User: How does an antibody grip a site where acidic side chains, a few arginines and exposed loop backbone surround only a little nonpolar surface? The target is a MmcQ/YjbR family DNA-binding protein, and the binder is an antibody Fv.

Target sequence: MSYEQVISKIVREEGVEHSTMMSTPCIRYKGQFMSMMFDRENALIIKVSADRVNELIAQGRGLEFNFTKKRFKEWVLIPLDYEADYESYIYEALEYAKTKA

Starting Fv: VH: QVQLVQSGAEVKKPGSSVKVSCKASGGSFTKGLFSWVRQAPGQGLEYLGWINPYFNAAKYNEKFKGRVTITADKSTSTAYMELSSLRSEDTAVYYCARFIAETPETGKEEYYWGQGTMVTVSS VL: DVVMTQSPLSLPVTLGQPASISCRSSQSSLDSKINNMLYWFQQRPGQSPRRLIYKASNRDSGVPDRFSGSGSGTDFTLKISRVEAEDVGVYYCMQLLTEEWTFGQGTKLEIK

A model of the two together, with the target as the first chain:
Amino acid sequence: MSYEQVISKIVREEGVEHSTMMSTPCIRYKGQFMSMMFDRENALIIKVSADRVNELIAQGRGLEFNFTKKRFKEWVLIPLDYEADYESYIYEALEYAKTKA
Amino acid sequence: QVQLVQSGAEVKKPGSSVKVSCKASGGSFTKGLFSWVRQAPGQGLEYLGWINPYFNAAKYNEKFKGRVTITADKSTSTAYMELSSLRSEDTAVYYCARFIAETPETGKEEYYWGQGTMVTVSS
Amino acid sequence: DVVMTQSPLSLPVTLGQPASISCRSSQSSLDSKINNMLYWFQQRPGQSPRRLIYKASNRDSGVPDRFSGSGSGTDFTLKISRVEAEDVGVYYCMQLLTEEWTFGQGTKLEIK
């Protein structure tokens, strides 16, 4: 599913809301950042554990987010080529956000 | 069916550079990583680095950082590894490899290796 | 600086007998939980490497069930329940930690 299709479904989940991050539309769970599209790289950002980020990068499914002065060890860029898996990744970010709330 | 076909053997003098190509066919060129590994005669496998062709982003084994450059050309579906300032100890078979991590749906990982490229560094 | 240490480095085996190869990570990270990103490769004479096992214990497609991987933490094992003539070659473990890919030294399996 595309990002837009997934967020139209997932915002029905308790605590999930539309928000912004760095002036870009995103979704959050009870204030915790979950996911957004990163247009510069044509890729999905999800927030997951640092170990999961490293796993995805090592598997060739992700890239570290290193586009600002602040390092985001829990953010991973997922290519649009994996759009079919975006629903799974965004729900993974939801489960991770629940552990932080 | 994914195939990786590498460029032919090369004989180089010390101090020069070599650029090995790895042409991918089948599947999506931008999914996964292209990794480079070498094997000196009678020796084990040694990792050089990888490139993610979707992002055009490469990482290198620190041992080779500064001498190795890994690139990808989407238009020709070809990955490249260039090693500079060659020494006799760089004599090895150079392999490209492609790893595609398991998907959430299938749970399987796919991998493919090129046939290898012999690089001989001698005077 | 992760080092992968294989044992033994040379493994002569009688046909039909079991074989066991160990691999140990020198991993020093206290916070790493990706220990099961451990892979086993087989390289037959004159051929490119072939992946046998991924994520410590999962057989790759087309790999005979006489091959099995086990272990966790820093210690991993590849077992061949009954060695066949086609199993001759060099076996490598490899660990993916963070952004680094580290191979063991290799274990040469030979038929006695």

Model: It has to cover the nonpolar surface while finding partners for any polar groups it removes from water. Every structure and outcome here is computed rather than measured. Numbering runs sequentially along each chain, not by an antibody scheme, and each variant is built on and compared with the incumbent, the best design so far.

User: Heavy-chain F55, in CDR-H2, rests against target E41, A43, L63, L77 and P79. Is the binder with F55Y weaker or stronger?

Model: Much weaker, by prediction. The variant cannot be placed reliably on the target, so its contacts are unknown. Phenylalanine occupies a mostly nonpolar patch, where an added hydroxyl probably lacks room or a hydrogen-bond partner. F55 stays.

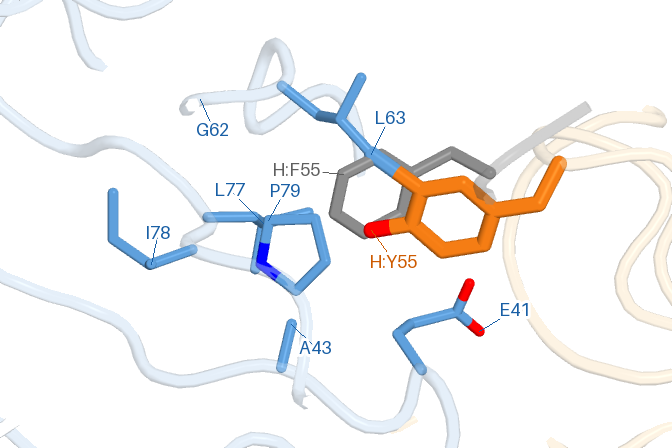
Heavy-chain F55Y, with the old side chain gray, the new one orange, and target residues including A43, L63, L77 and P79 blue. Each close-up shows one of several predicted models, with close polar atoms joined by dashes; the text goes by what most predictions agree on, which may be fewer bonds.

User: Light-chain K33, in CDR-L1, has no consistent contact with the target. Does K33S improve recognition?

Model: No, predicted recognition worsens, and K33 is retained. Serine just grazes target D51, and heavy-chain E105 no longer sits near the like charge of target D85. Neither change explains the loss, though lysine may suit the generally acidic surface.

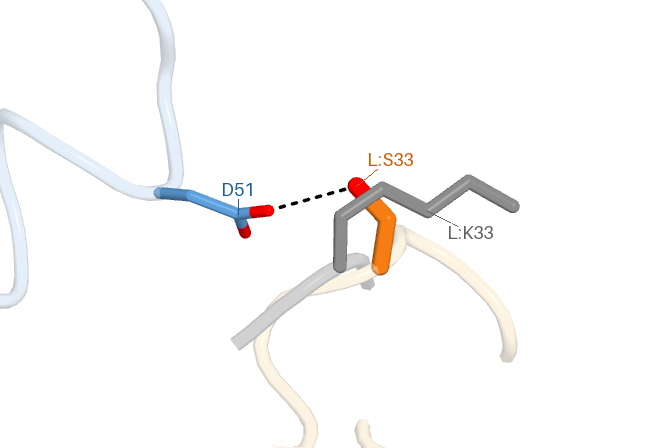
Light-chain K33S near target D51, with the old binder laid onto the new pose.

User: Heavy-chain P104, in CDR-H3, lies against target S88. Is P104K tolerated without loss of affinity?

Model: Yes, and predicted affinity even improves. K104 makes a backbone hydrogen bond to target D85. Heavy-chain T103 now meets target Y82, while heavy-chain E105 settles against target A84 and escapes the repulsion from D85. Replacing proline frees a backbone NH and relaxes the loop, which may matter more than the new charge. This variant becomes the incumbent.

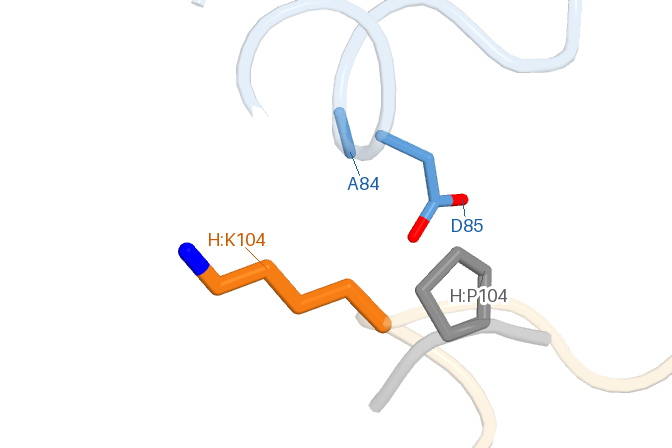
Heavy-chain P104K beside target A84 and D85, with the old binder laid onto the new pose.

User: Heavy-chain G32, in CDR-H1, only brushes target G60 and Y82 in this incumbent. Does G32V enhance binding?

Model: No, it reduces modelled binding. Valine finds no lasting contact, and the Fv sits differently on the target. A branched side chain may not fit the space or backbone shape available to glycine, so G32 remains.

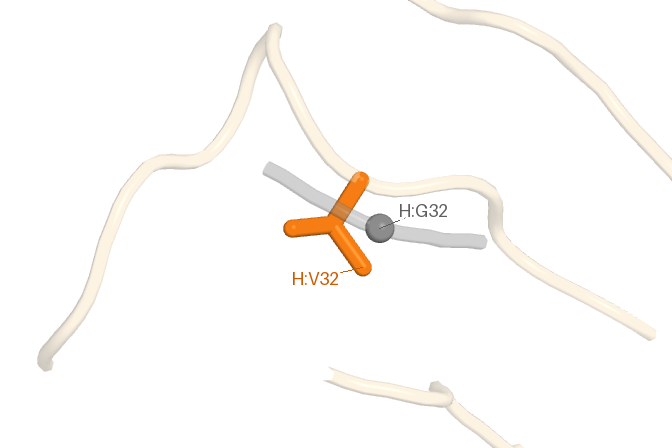
Heavy-chain G32V, with the old binder laid onto the new pose and no target residue close enough to draw.

User: Heavy-chain N52, in CDR-H2, makes light contact with target G60 and G62. Which binds more strongly, N52A or the incumbent?

Model: The incumbent, by a large predicted margin. Alanine does not engage the target, and heavy-chain W50 loses its contact with target I57, although light-chain M37 gains one with target A58. Asparagine may hold CDR-H2 in shape, a role that its slight direct contact would conceal.

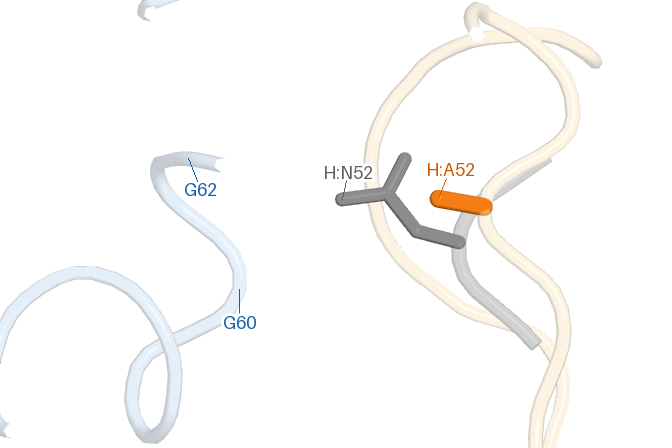
Heavy-chain N52A beside target G60 and G62.

User: Heavy-chain T30, in CDR-H1, hydrogen-bonds to target D81. Weaker or stronger with T30Y?

Model: Weaker in the prediction, so T30 stays. Tyrosine only skims D81, and the hydrogen bond is gone. Both residues carry a hydroxyl, but threonine holds it close to the backbone, apparently at the reach this carboxylate requires.

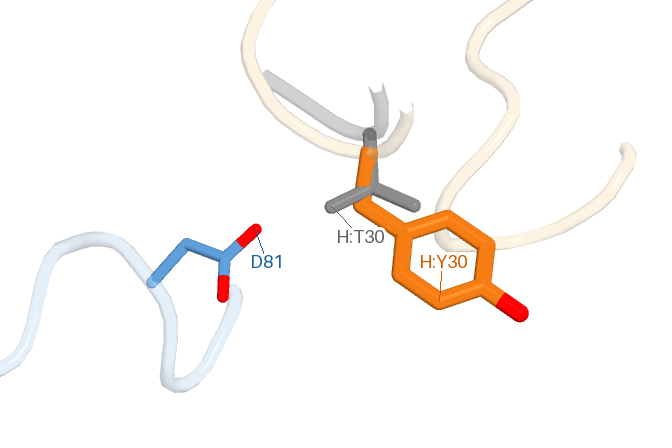
Heavy-chain T30Y beside target D81.

User: Heavy-chain A101, in CDR-H3, sits against target R61. Does A101P confer better recognition?

Model: Yes, computed recognition improves. Proline keeps the contact with R61 and also reaches target Y82. Its ring offers more nonpolar surface to the tyrosine and may steady the loop in its bound shape. A101P joins heavy-chain P104K in the incumbent.

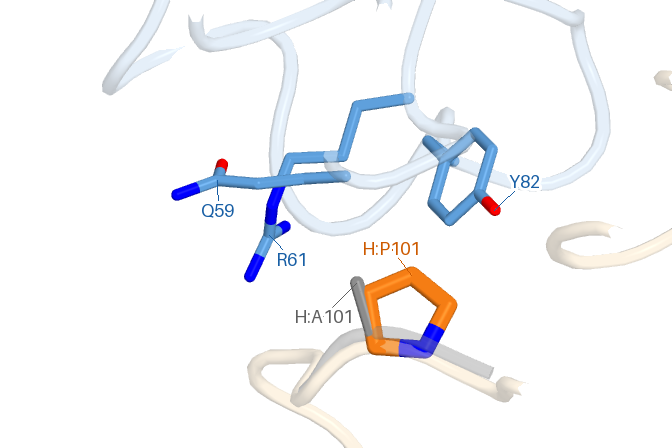
Heavy-chain A101P among target Q59, R61 and Y82.

User: Light-chain I34, in CDR-L1, makes no persistent target contact. Can the binder take I34G without losing affinity?

Model: Yes, and affinity is even expected to rise. Glycine has no steady contact either, but light-chain D31 now lies against target E55, and light-chain S32 hydrogen-bonds to E55 through both backbone and side chain. Light-chain L96 gives up its contact with target A58. Glycine probably lets the loop bend so that its neighbours reach the target helix. The edit is carried forward.

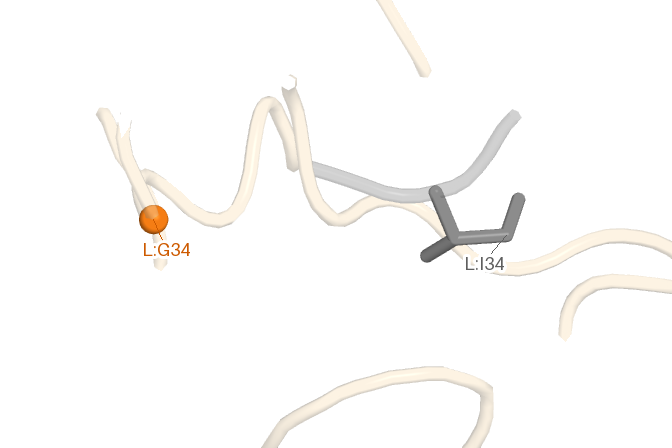
Light-chain I34G, with the old binder laid onto the new pose and no target residue close enough to draw.

User: Heavy-chain K31, in CDR-H1, leans on target D81 and Y82. Does the K31R variant enhance binding?

Model: No, predicted binding is essentially unaltered. Arginine still touches D81 and hydrogen-bonds to its backbone, but no longer rests on Y82. The trade seems even, suggesting that either long, positive side chain serves here. The incumbent keeps K31.

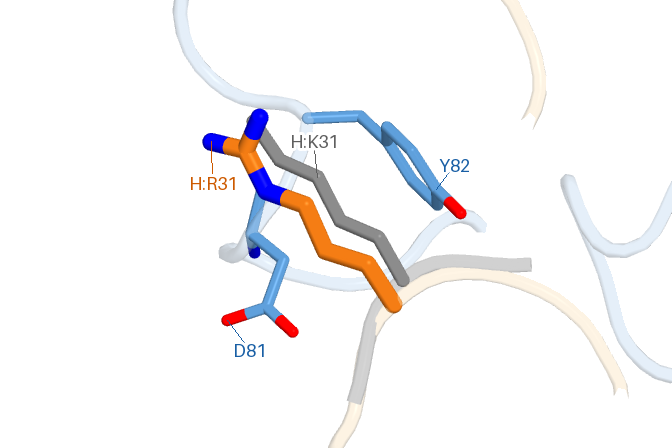
Heavy-chain K31R beside target D81 and Y82.

User: Light-chain L97, in CDR-L3, contacts target E55. How does L97I rank against the incumbent?

Model: They look equivalent in the models, and L97 stays. Isoleucine merely grazes target A58. Small shifts occur elsewhere: heavy-chain F55 and A57 pick up target E41 and L63, respectively, and light-chain D31 hydrogen-bonds to target Q59, while heavy-chain K31 and L33 let go of target Y82 and Q59. These gains and losses plausibly cancel.

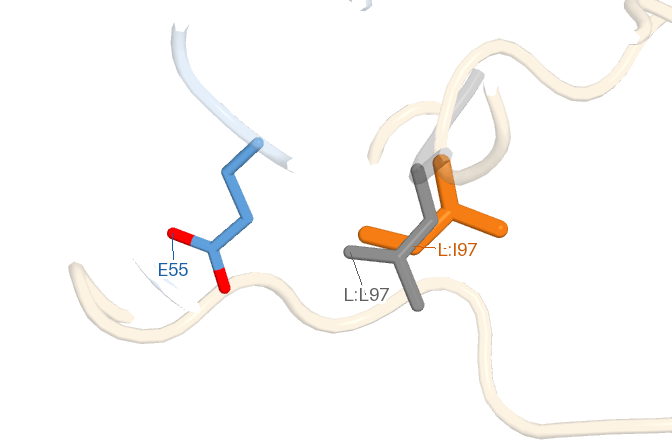
Light-chain L97I near target E55.

User: Heavy-chain Y54, in CDR-H2, hydrogen-bonds to the backbone of target N42 and L80 and lies against P79 and D81. Is the binder weaker or stronger with Y54N?

Model: It is predicted to be weaker. Asparagine touches target L63 and P79 but makes neither backbone bond. Heavy-chain F55 also loses target A43, G62 and L77 while gaining E41, and heavy-chain N52 gains target L63. Tyrosine's length probably delivers its hydroxyl to the backbone while its ring helps seat F55. Y54 is kept.

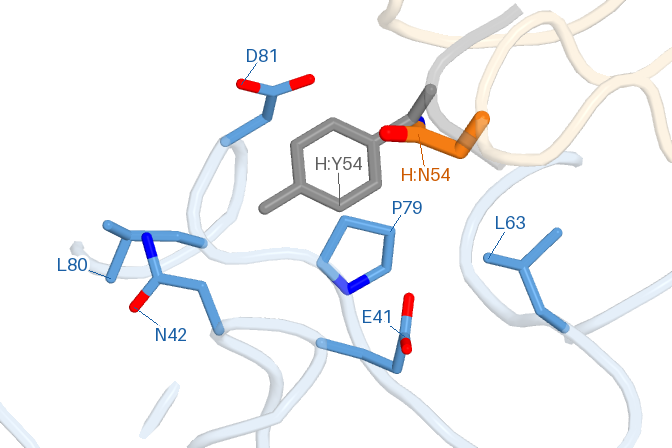
Heavy-chain Y54N among target residues including N42, L63, P79, L80 and D81.

User: Light-chain D31, in CDR-L1, touches target E55, bringing negative charges together. Does D31N improve recognition?

Model: No, modelled recognition is about the same. Asparagine preserves the contact and removes the like charge. That repulsion may cost little, perhaps because water screens it. The incumbent is unchanged.

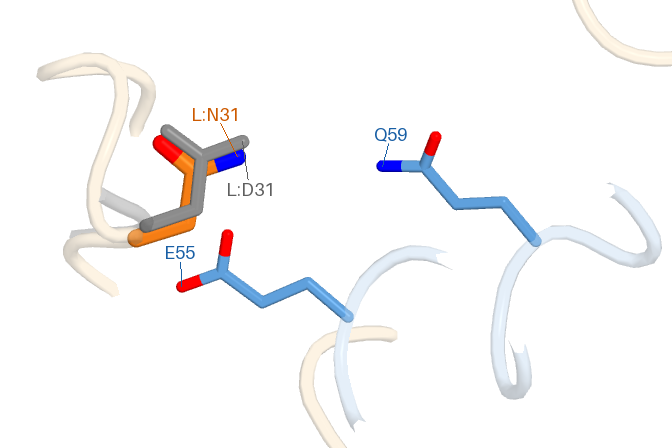
Light-chain D31N beside target E55 and Q59.

User: In the current incumbent, heavy-chain G32 makes a backbone hydrogen bond to target Y82. Is G32T tolerated without loss of affinity?

Model: No, predicted affinity falls. Threonine loses that bond and only brushes Y82. Heavy-chain K31 gains a hydrogen bond to the backbone of target D81, and light-chain L96 meets target Q59, but these apparently do not compensate. Valine and threonine both do worse despite their different polarity, which points to bulk or backbone shape. Glycine stays.

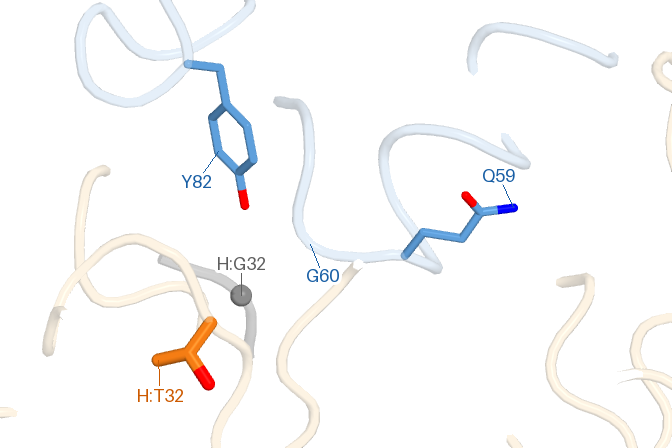
Heavy-chain G32T among target Q59, G60 and Y82.

User: Light-chain S32, in CDR-L1, holds target E55 through backbone and side-chain hydrogen bonds. Does S32Y enhance binding?

Model: No, computed binding hardly changes, so S32 remains. Tyrosine keeps the backbone bond and exchanges the side-chain bond for contact with target R52 and E92. Light-chain L96 gains target Q59, while light-chain K33 loses its packing against R52 and heavy-chain K31 loses target Y82. The ring seems only to replace what it displaces.

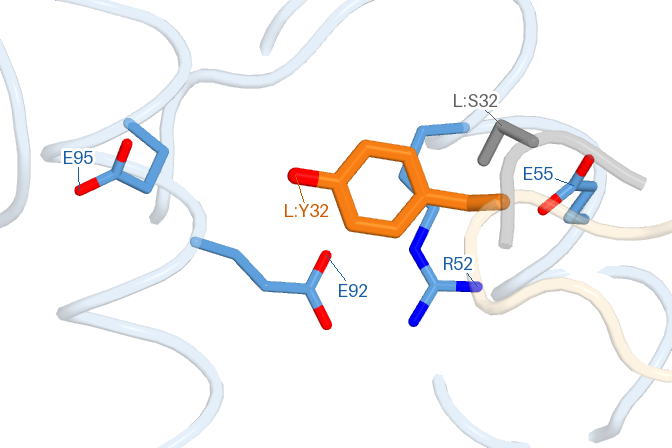
Light-chain S32Y among target R52, E55, E92 and E95.

User: Heavy-chain E102, in CDR-H3, makes a backbone hydrogen bond to target R61. Which binds more strongly, E102D or the incumbent?

Model: The incumbent is predicted to bind more strongly. Aspartate retains the bond, and new contacts appear, including a salt bridge from heavy-chain E105 to target R52. However, heavy-chain K31 and G32 lose their packing and hydrogen bond with target Y82, and heavy-chain L33 leaves target Q59. The shorter side chain may shift CDR-H3 at the expense of CDR-H1.

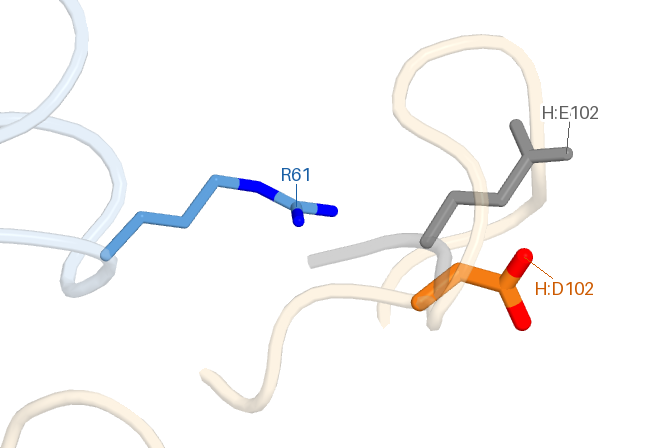
Heavy-chain E102D beside target R61.

User: Which design ranks highest overall?

Model: The one combining heavy-chain A101P and P104K with light-chain I34G. It is predicted to bind far better than the starting Fv, and its interface is modelled with confidence.

Its sequence: VH: QVQLVQSGAEVKKPGSSVKVSCKASGGSFTKGLFSWVRQAPGQGLEYLGWINPYFNAAKYNEKFKGRVTITADKSTSTAYMELSSLRSEDTAVYYCARFIPETKETGKEEYYWGQGTMVTVSS VL: DVVMTQSPLSLPVTLGQPASISCRSSQSSLDSKGNNMLYWFQQRPGQSPRRLIYKASNRDSGVPDRFSGSGSGTDFTLKISRVEAEDVGVYYCMQLLTEEWTFGQGTKLEIK

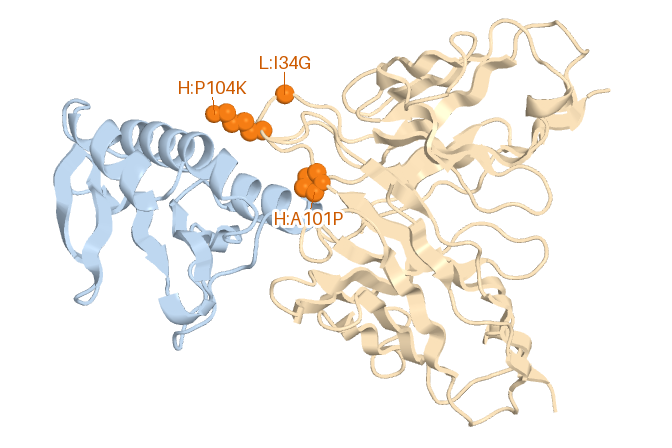
The whole final complex, with the target pale blue, the binder pale orange and the side chains that differ from the start as orange spheres.

User: What does this target want from a binder?

Model: The predictions favor an aromatic pair in heavy-chain CDR-H2: F55 on the nonpolar patch around target L63, L77 and P79, and Y54 reaching the backbone of target N42 and L80. Heavy-chain N52 appears to support that loop.

Around target D81 and Y82, they favor a short hydroxyl side chain at heavy-chain 30, lysine or arginine at 31, and glycine at 32. In CDR-H3, they favor proline at 101 against target R61 and Y82, glutamate over aspartate at 102, and lysine over proline at 104, where the backbone bonds to target D85.

On the light chain, they favor glycine at 34, with its neighbours engaging target E55, and lysine at 33, which forms a salt bridge with target E92 in the final model. Light-chain 31, 32 and 97 accept the alternatives tried without benefit.

The heavy-chain changes to avoid, on these predictions, are above all a hydroxyl on F55 or trimming N52 to alanine, and also shortening Y54 or E102, a bulky ring at 30, and a branched side chain at 32.